Client: The target is a BrnT family toxin from Azospirillum.

Target sequence: MTHRWDPVKAALNLANHGVPFELAEVLFTGPVQEVTDIRRDYGEVRIQAYGRINGRLFQCVYTWRDDGRTRWIISFRKANKREERRYG

Starting binder: NILTPRQRRLRRLIKAARKRVARLAQRVIDANNDGRVTERQKRRAMRNLRRATRYVRRLVLEQLQ

Structure prediction before any mutation:
């Protein structure tokens, strides 16, 4: 399993949310709850993964690439209060 | 809510470094949208962005310790 991403998008996410996409390697070693977002046509299937790193809940959004061998990371941020209640 | 002097310093450094990453990311975007920019100039912009991103990542990982 490989994690990859657009480097400009990763930099913007880091600037905006303070979360490096490299933390996906950590997130996906532990339990995650996944929700598939099919309500909007992104031109691809997007998955919202919720999991904890050092006790803090995060949301990582990704799409599958390379026949399910690669998670292509789209966004990564700390979960908000509503998500903490829902998925925490 | 009470941070050590080290934690306060890291927070300030990360905040400033994230702003620099945002500026460098915009420069890459602008370069990619400008037909007059050479491929060598585009690669340099991306290299600068990657370097700044690695620095922020290092600081964030230090903050988690």
């Amino acid at each position: 399993m490989t994690h990859r991403w657009d480097p400009v998008k990763a930099a913007l996410n880091l600037a905006n949310h303070g979360v490096p996409f490299e933390l996906a390697e950590v997130l996906f070693t532990g339990p995650v709850q996944e929700v598939t977002d099919i309500r909007r046509d992104y031109g691809e299937v997007r998955i919202q993964a919720y999991g904890r790193i050092n006790g803090r809940l995060f949301q990582c959004v990704y799409t599958w690439r390379d026949d399910g061998r690669t998670r292509w990371i789209i966004s990564f941020r700390k979960a908000n209060k509503r998500e903490e209640r829902r998925y925490g | 809510n009470i941070l050590t002097p080290r934690q306060r310093r890291l927070r300030r450094l990360i905040k400033a470094a994230r702003k620099r990453v945002a500026r460098l990311a915009q420069r890459v975007i602008d370069a990619n949208n400008d037909g007059r920019v050479t491929e060598r100039q585009k690669r340099r912009a991306m290299r600068n962005l990657r370097r700044a991103t690695r620095y922020v990542r290092r600081l964030v990982l230090e903050q988690l310790q």

Consultant: All structures and outcomes here are computed predictions, untested by experiment.

Client: Is it correct that p.Arg18Asn + p.Met46Ile, in the binder's first and second helices respectively, outperforms the starting template?

Consultant: The template has no reliable placement on the target, so neither original residue has assignable contacts. And no, the mutant is predicted to underperform. It is equally unplaced, leaving no contacts to explain why.

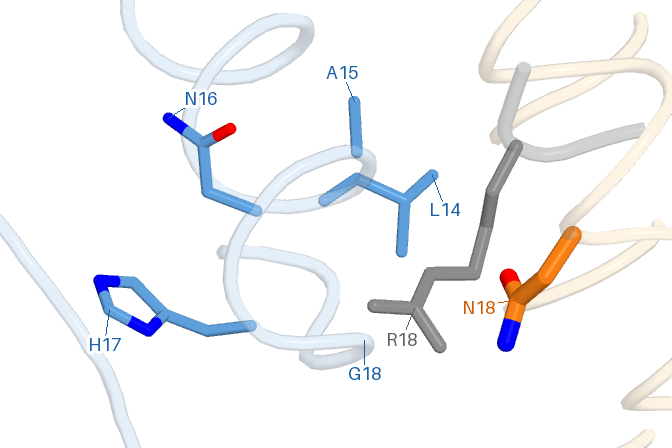
Binder change p.Arg18Asn, with the old side chain gray, the new one orange and target Leu14 to Gly18 blue. These views use one predicted model apiece and draw its polar contacts as dashes; the text follows the consensus of the predictions, so the two can differ.

Client: Is p.Ala25Arg, at a first-helix position with no defined partners, deleterious to binding?

Consultant: Yes, it is predicted to be. The mutant finds no convincing pose either, so I can only guess that arginine's length or charge is unwelcome.

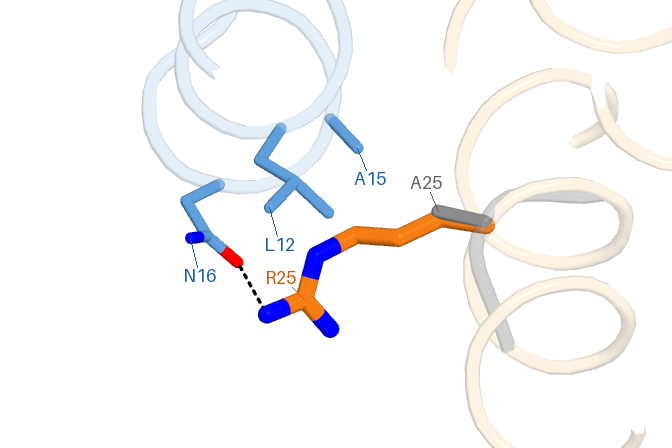
Change p.Ala25Arg near target Leu12, Ala15 and Asn16, with the old binder overlaid on the new pose.

Client: What would you expect p.Arg18Gln + p.Met46Tyr to do to binding, with the original contacts still undefined?

Consultant: Probably nothing. The mutant is predicted to be about level with the template and its placement remains uncertain, so the template stays.

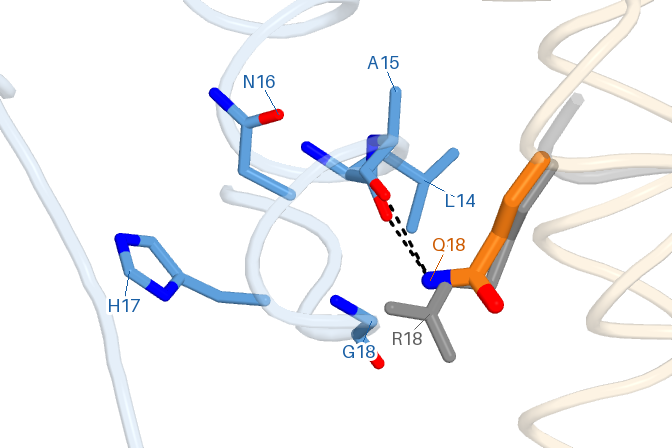
Change p.Arg18Gln beside target Leu14 to Gly18.

Client: Could p.Arg18Leu + p.Ala22Met, replacing first-helix residues without known partners, cost the binder some grip?

Consultant: Yes, the predicted grip loosens. Adding hydrophobic side chains here yields no dependable pose, and the cause of the loss is unclear.

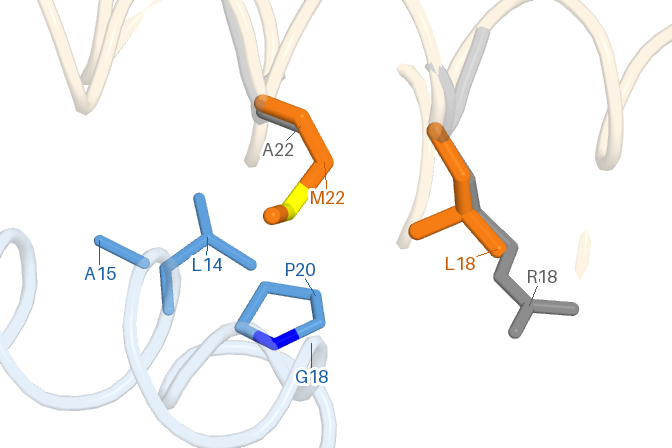
Changes p.Arg18Leu + p.Ala22Met near target Leu14, Ala15, Gly18 and Pro20, with the old binder overlaid on the new pose.

Client: What is the expected affinity change for p.Val56Phe + p.Val60Tyr? These second-helix valines also lack assigned contacts.

Consultant: A predicted decrease. The aromatic pair may be too bulky, though without a settled pose that is conjecture.

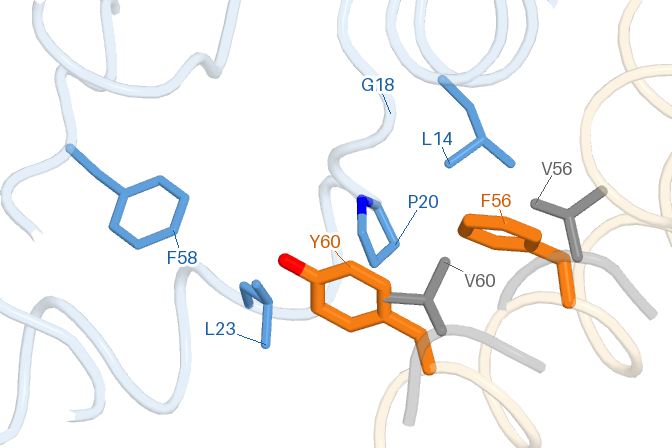
Changes p.Val56Phe + p.Val60Tyr near target Leu14, Gly18, Pro20, Leu23 and Phe58.

Client: Is it correct that p.Val56Leu + p.Arg57Lys, in the second helix, outperforms our unplaced template?

Consultant: Correct; it is predicted to bind better and becomes the template. A clear pose appears, with binder Leu56 against target Leu14 and Ala15. Binder Lys57 lies against target Pro20 and Glu22, forming a salt bridge with the latter. Leucine reaches farther and suits a helix better than valine, which may help, but neither change is isolated.

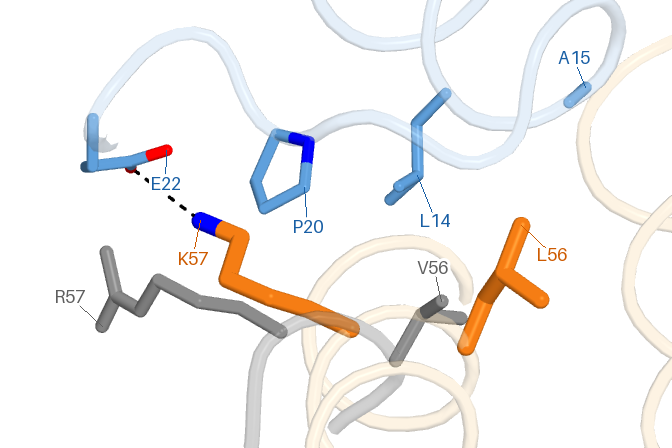
Changes p.Val56Leu + p.Arg57Lys with target Leu14, Ala15, Pro20 and Glu22.

Client: Binder Leu49, in the second helix, rests on target Val8 and Ala11. Is p.Leu49Trp deleterious?

Consultant: Yes, severely so in the predictions. The defined pose is lost, probably because tryptophan's double ring cannot fit where leucine meets the target helix.

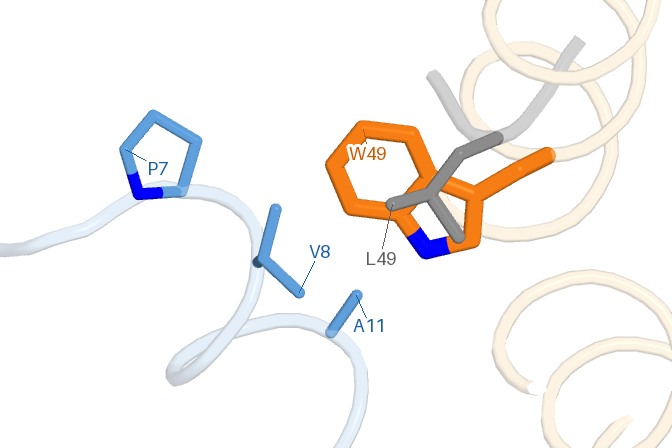
Change p.Leu49Trp near target Pro7, Val8 and Ala11.

Client: Binder Ala25 touches target Leu12. What should p.Ala25Phe do to binding, if anything?

Consultant: I would expect it to weaken binding greatly. No reliable placement remains. Since arginine also fared worse here, the helices may approach too closely for a large side chain.

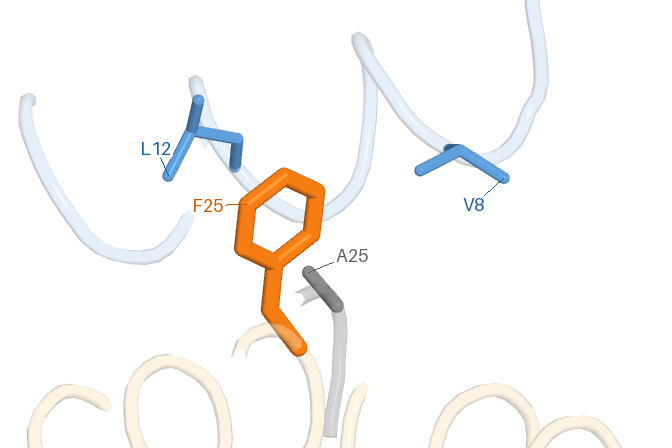
Change p.Ala25Phe beside target Val8 and Leu12.

Client: Binder Arg18 now leans on target Ala15 and hydrogen-bonds to the backbone of Ala15 and Asn16. Could p.Arg18Asn alone cost some grip?

Consultant: Yes, the modelled grip loosens. Asparagine still touches target Ala15 but loses the hydrogen bonds. It is probably too short to reach the backbone near the end of that helix.

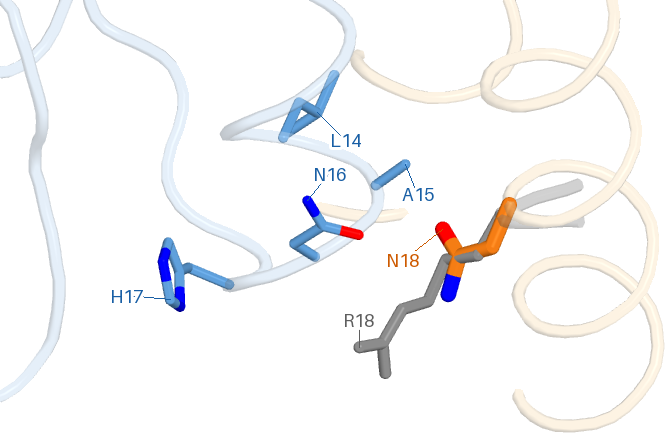
Change p.Arg18Asn with target Leu14 to His17.

Client: What affinity change is expected for p.Lys57Arg + p.Leu64Met? Binder Lys57 meets target Pro20 and Glu22, while Leu64, near the binder's end, has no consistent partner.

Consultant: A large predicted increase, making this the template. The restored Arg57 keeps lysine's contacts, including the salt bridge, and binder Met64 reaches target Leu23. Flexible methionine may extend the hydrophobic interface, and arginine may pair better with glutamate, but their contributions cannot be separated.

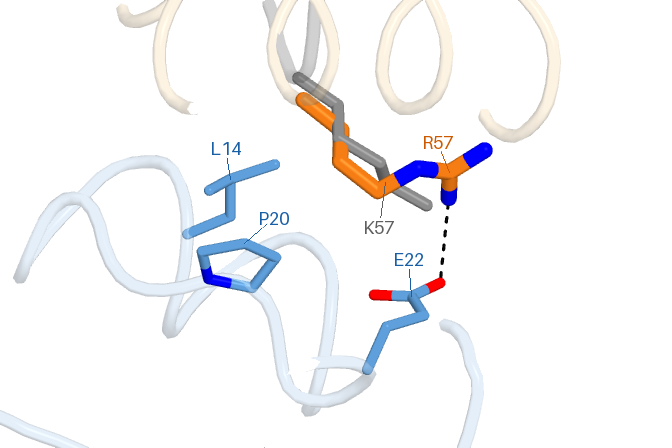
Change p.Lys57Arg with target Leu14, Pro20 and Glu22.

Client: In this template, binder Leu56 sits against target Leu14. Is it correct that p.Leu56Trp binds better?

Consultant: Incorrect; it is predicted to underperform badly. The mutant has no trustworthy pose. Crowding is plausible, and would fit the earlier result with phenylalanine here, although that came with another change.

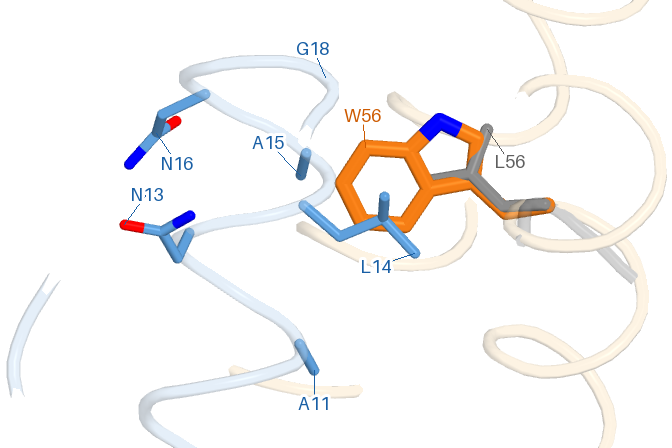
Mutant p.Leu56Trp overlaid on the template's pose, near target Ala11, Asn13 to Asn16, and Gly18.

Client: Binder Thr53, in the second helix, touches only target Ala11. Is p.Thr53Tyr deleterious?

Consultant: No, it is predicted to be advantageous, and it joins the template. Tyrosine spreads across target Ala10, Ala11, Leu14 and Glu22 and hydrogen-bonds to that glutamate. The small alanines probably leave room for the ring, whose hydroxyl suits the acidic residue beyond.

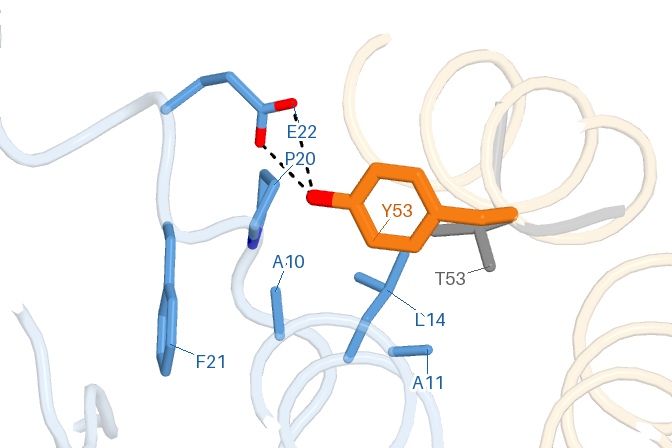
Change p.Thr53Tyr among target Ala10, Ala11, Leu14 and Pro20 to Glu22.

Client: What would you expect from p.Arg18His + p.Ile29Leu? Binder Arg18 bonds to the target backbone, and binder Ile29, farther along the first helix, contacts target Val8.

Consultant: Much weaker predicted binding. The placement becomes uncertain. Histidine may lack arginine's reach, and leucine's different branching may fit less well, but either change could be responsible.

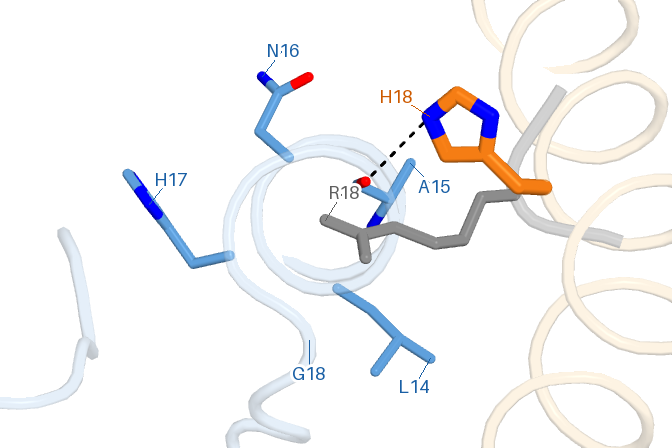
Change p.Arg18His beside target Leu14 to Gly18.

Client: Could p.Val60Leu + p.Leu61Arg cost some grip? These second-helix residues touch target Leu14 and Pro20, respectively.

Consultant: Yes, the predicted grip loosens sharply. Binder Leu60 keeps target Leu14 and adds target Gly18, but binder Arg61 has no lasting partner. Binder Met46 and Arg57 gain target Pro7 and Leu14, respectively, while binder Tyr53 stops packing against target Glu22 and binder Met64 leaves target Leu23. The helix may shift, trading useful packing for poorer contacts.

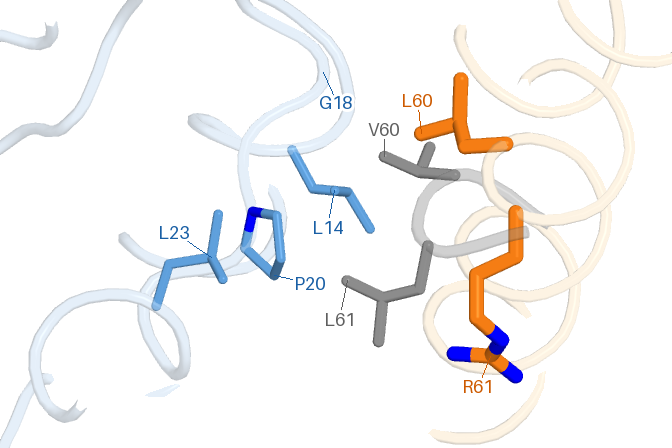
Changes p.Val60Leu + p.Leu61Arg with target Leu14, Gly18, Pro20 and Leu23.

Client: Binder Val21, in the first helix, lies against target Ala11 and Ala15. What is the expected affinity change for p.Val21Tyr?

Consultant: A large predicted decrease, with no clear pose left. Valine probably already fills the space over these alanines, so a ring would push the helices apart.

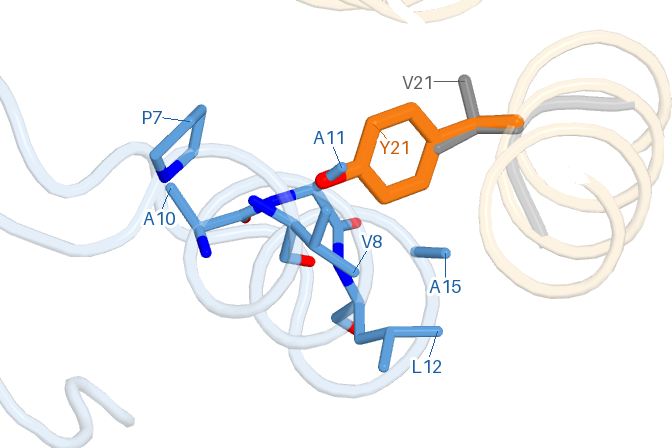
Mutant p.Val21Tyr overlaid on the template's pose, near target residues including Val8, Ala11, Leu12 and Ala15.

Client: Is it correct that p.Arg18Ile + p.Val28Trp outperforms the template? It replaces the backbone-bonding arginine and a first-helix valine touching target Val8.

Consultant: Incorrect; predicted binding is weaker. Binder Ile18 still touches target Ala15, binder Trp28 keeps target Val8, and binder Met46 picks up target Pro7. Isoleucine's side chain cannot hydrogen-bond, a likely cause, though tryptophan may contribute.

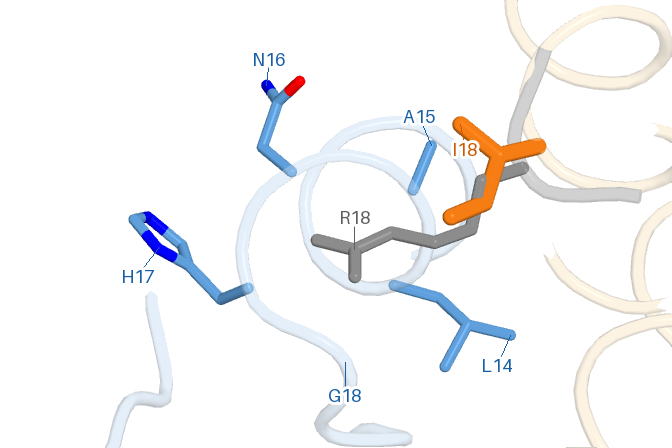
Change p.Arg18Ile near target Leu14 to Gly18.

Client: Is p.Leu56Pro + p.Leu61Trp deleterious? These binder leucines cover target Leu14 and Pro20, respectively.

Consultant: Yes, it is predicted to be strongly deleterious. Binder Pro56 retains target Leu14, while binder Trp61 moves to target Leu23 and Val26. Binder Arg18 gains target Gly18 and a hydrogen bond to target Leu14's backbone, and binder Tyr53 bonds to target Phe21's backbone. However, binder Val21 loses target Ala15, and binder Val60 loses target Leu14. Proline may distort the helix and tryptophan may displace it, outweighing the new bonds.

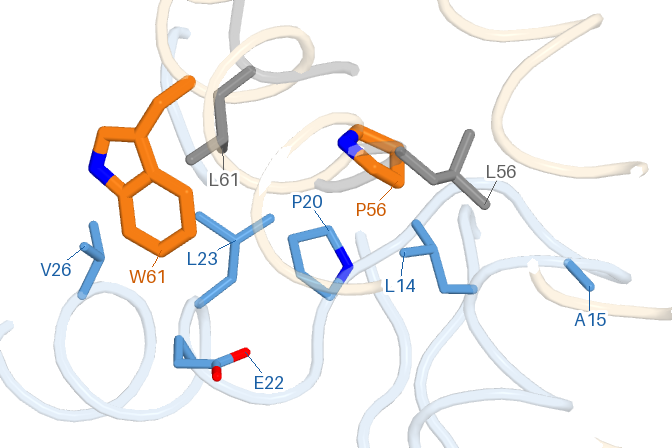
Changes p.Leu56Pro + p.Leu61Trp with target Leu14, Ala15, Pro20, Glu22, Leu23 and Val26.

Client: What would p.Arg18Val + p.Ile29Arg do to binding? The original arginine bonds to the backbone of target Ala15 and Asn16, and the isoleucine touches target Val8.

Consultant: Probably weaken it, the predictions say. Binder Val18 touches target Ala15 without hydrogen bonds, binder Arg29 stays on target Val8, and binder Met46 gains target Pro7. The missing bonds are again a likely cause, though a charge beside the target's valine may also hurt.

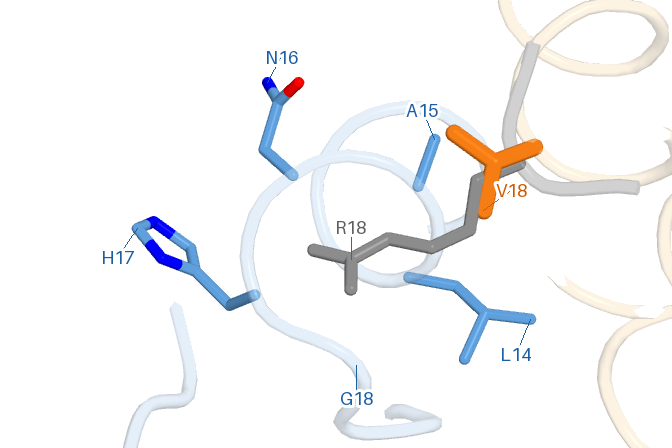
Change p.Arg18Val beside target Leu14 to Gly18.

Client: Which design ranks best overall?

Consultant: The one carrying p.Thr53Tyr + p.Val56Leu + p.Leu64Met, with position 57 back at arginine. It has a confidently modelled interface and is predicted to bind far better than the start.

Its sequence: NILTPRQRRLRRLIKAARKRVARLAQRVIDANNDGRVTERQKRRAMRNLRRAYRYLRRLVLEQMQ

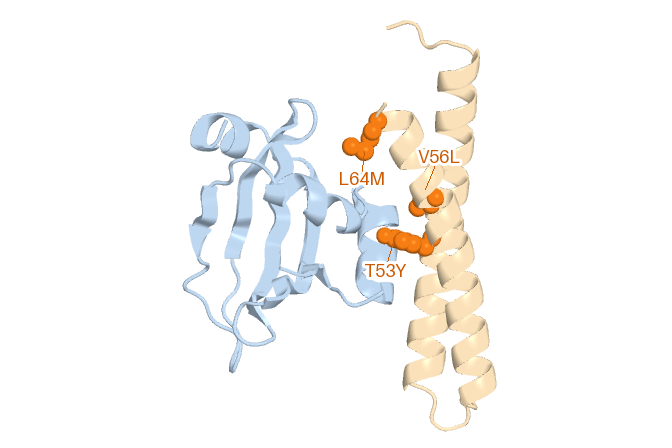
The final complex, with the target pale blue, the binder pale orange and side chains differing from the start as orange spheres.

Client: What does this target want from a binder?

Consultant: The predictions favor two helices presenting a closely fitted, mostly hydrophobic face with a few polar anchors. On the first helix, they favor Arg18 for reaching the backbone of target Ala15 and Asn16. Compact binder residues follow: Val21 on target Ala11 and Ala15, and Ala25 on target Leu12. Binder Val28 and Ile29 cover target Val8, though their preferences are less certain because neither changes alone.

On the second helix, the favored binder residues are Leu49 on target Val8 and Ala11, Leu56 and Val60 on target Leu14, Leu61 on target Pro20, and Met64 on target Leu23. Binder Tyr53 and Arg57 engage target Glu22 through a hydrogen bond and a salt bridge, respectively.

A ring suits binder position 53, but the predictions argue against rings at 21, 25, 49 and 56, and against shortening Arg18. Evidence from paired changes also cautions against proline at 56 and arginine or tryptophan at 61. Extra contacts appear to help when they leave the existing packing and hydrogen bonds intact.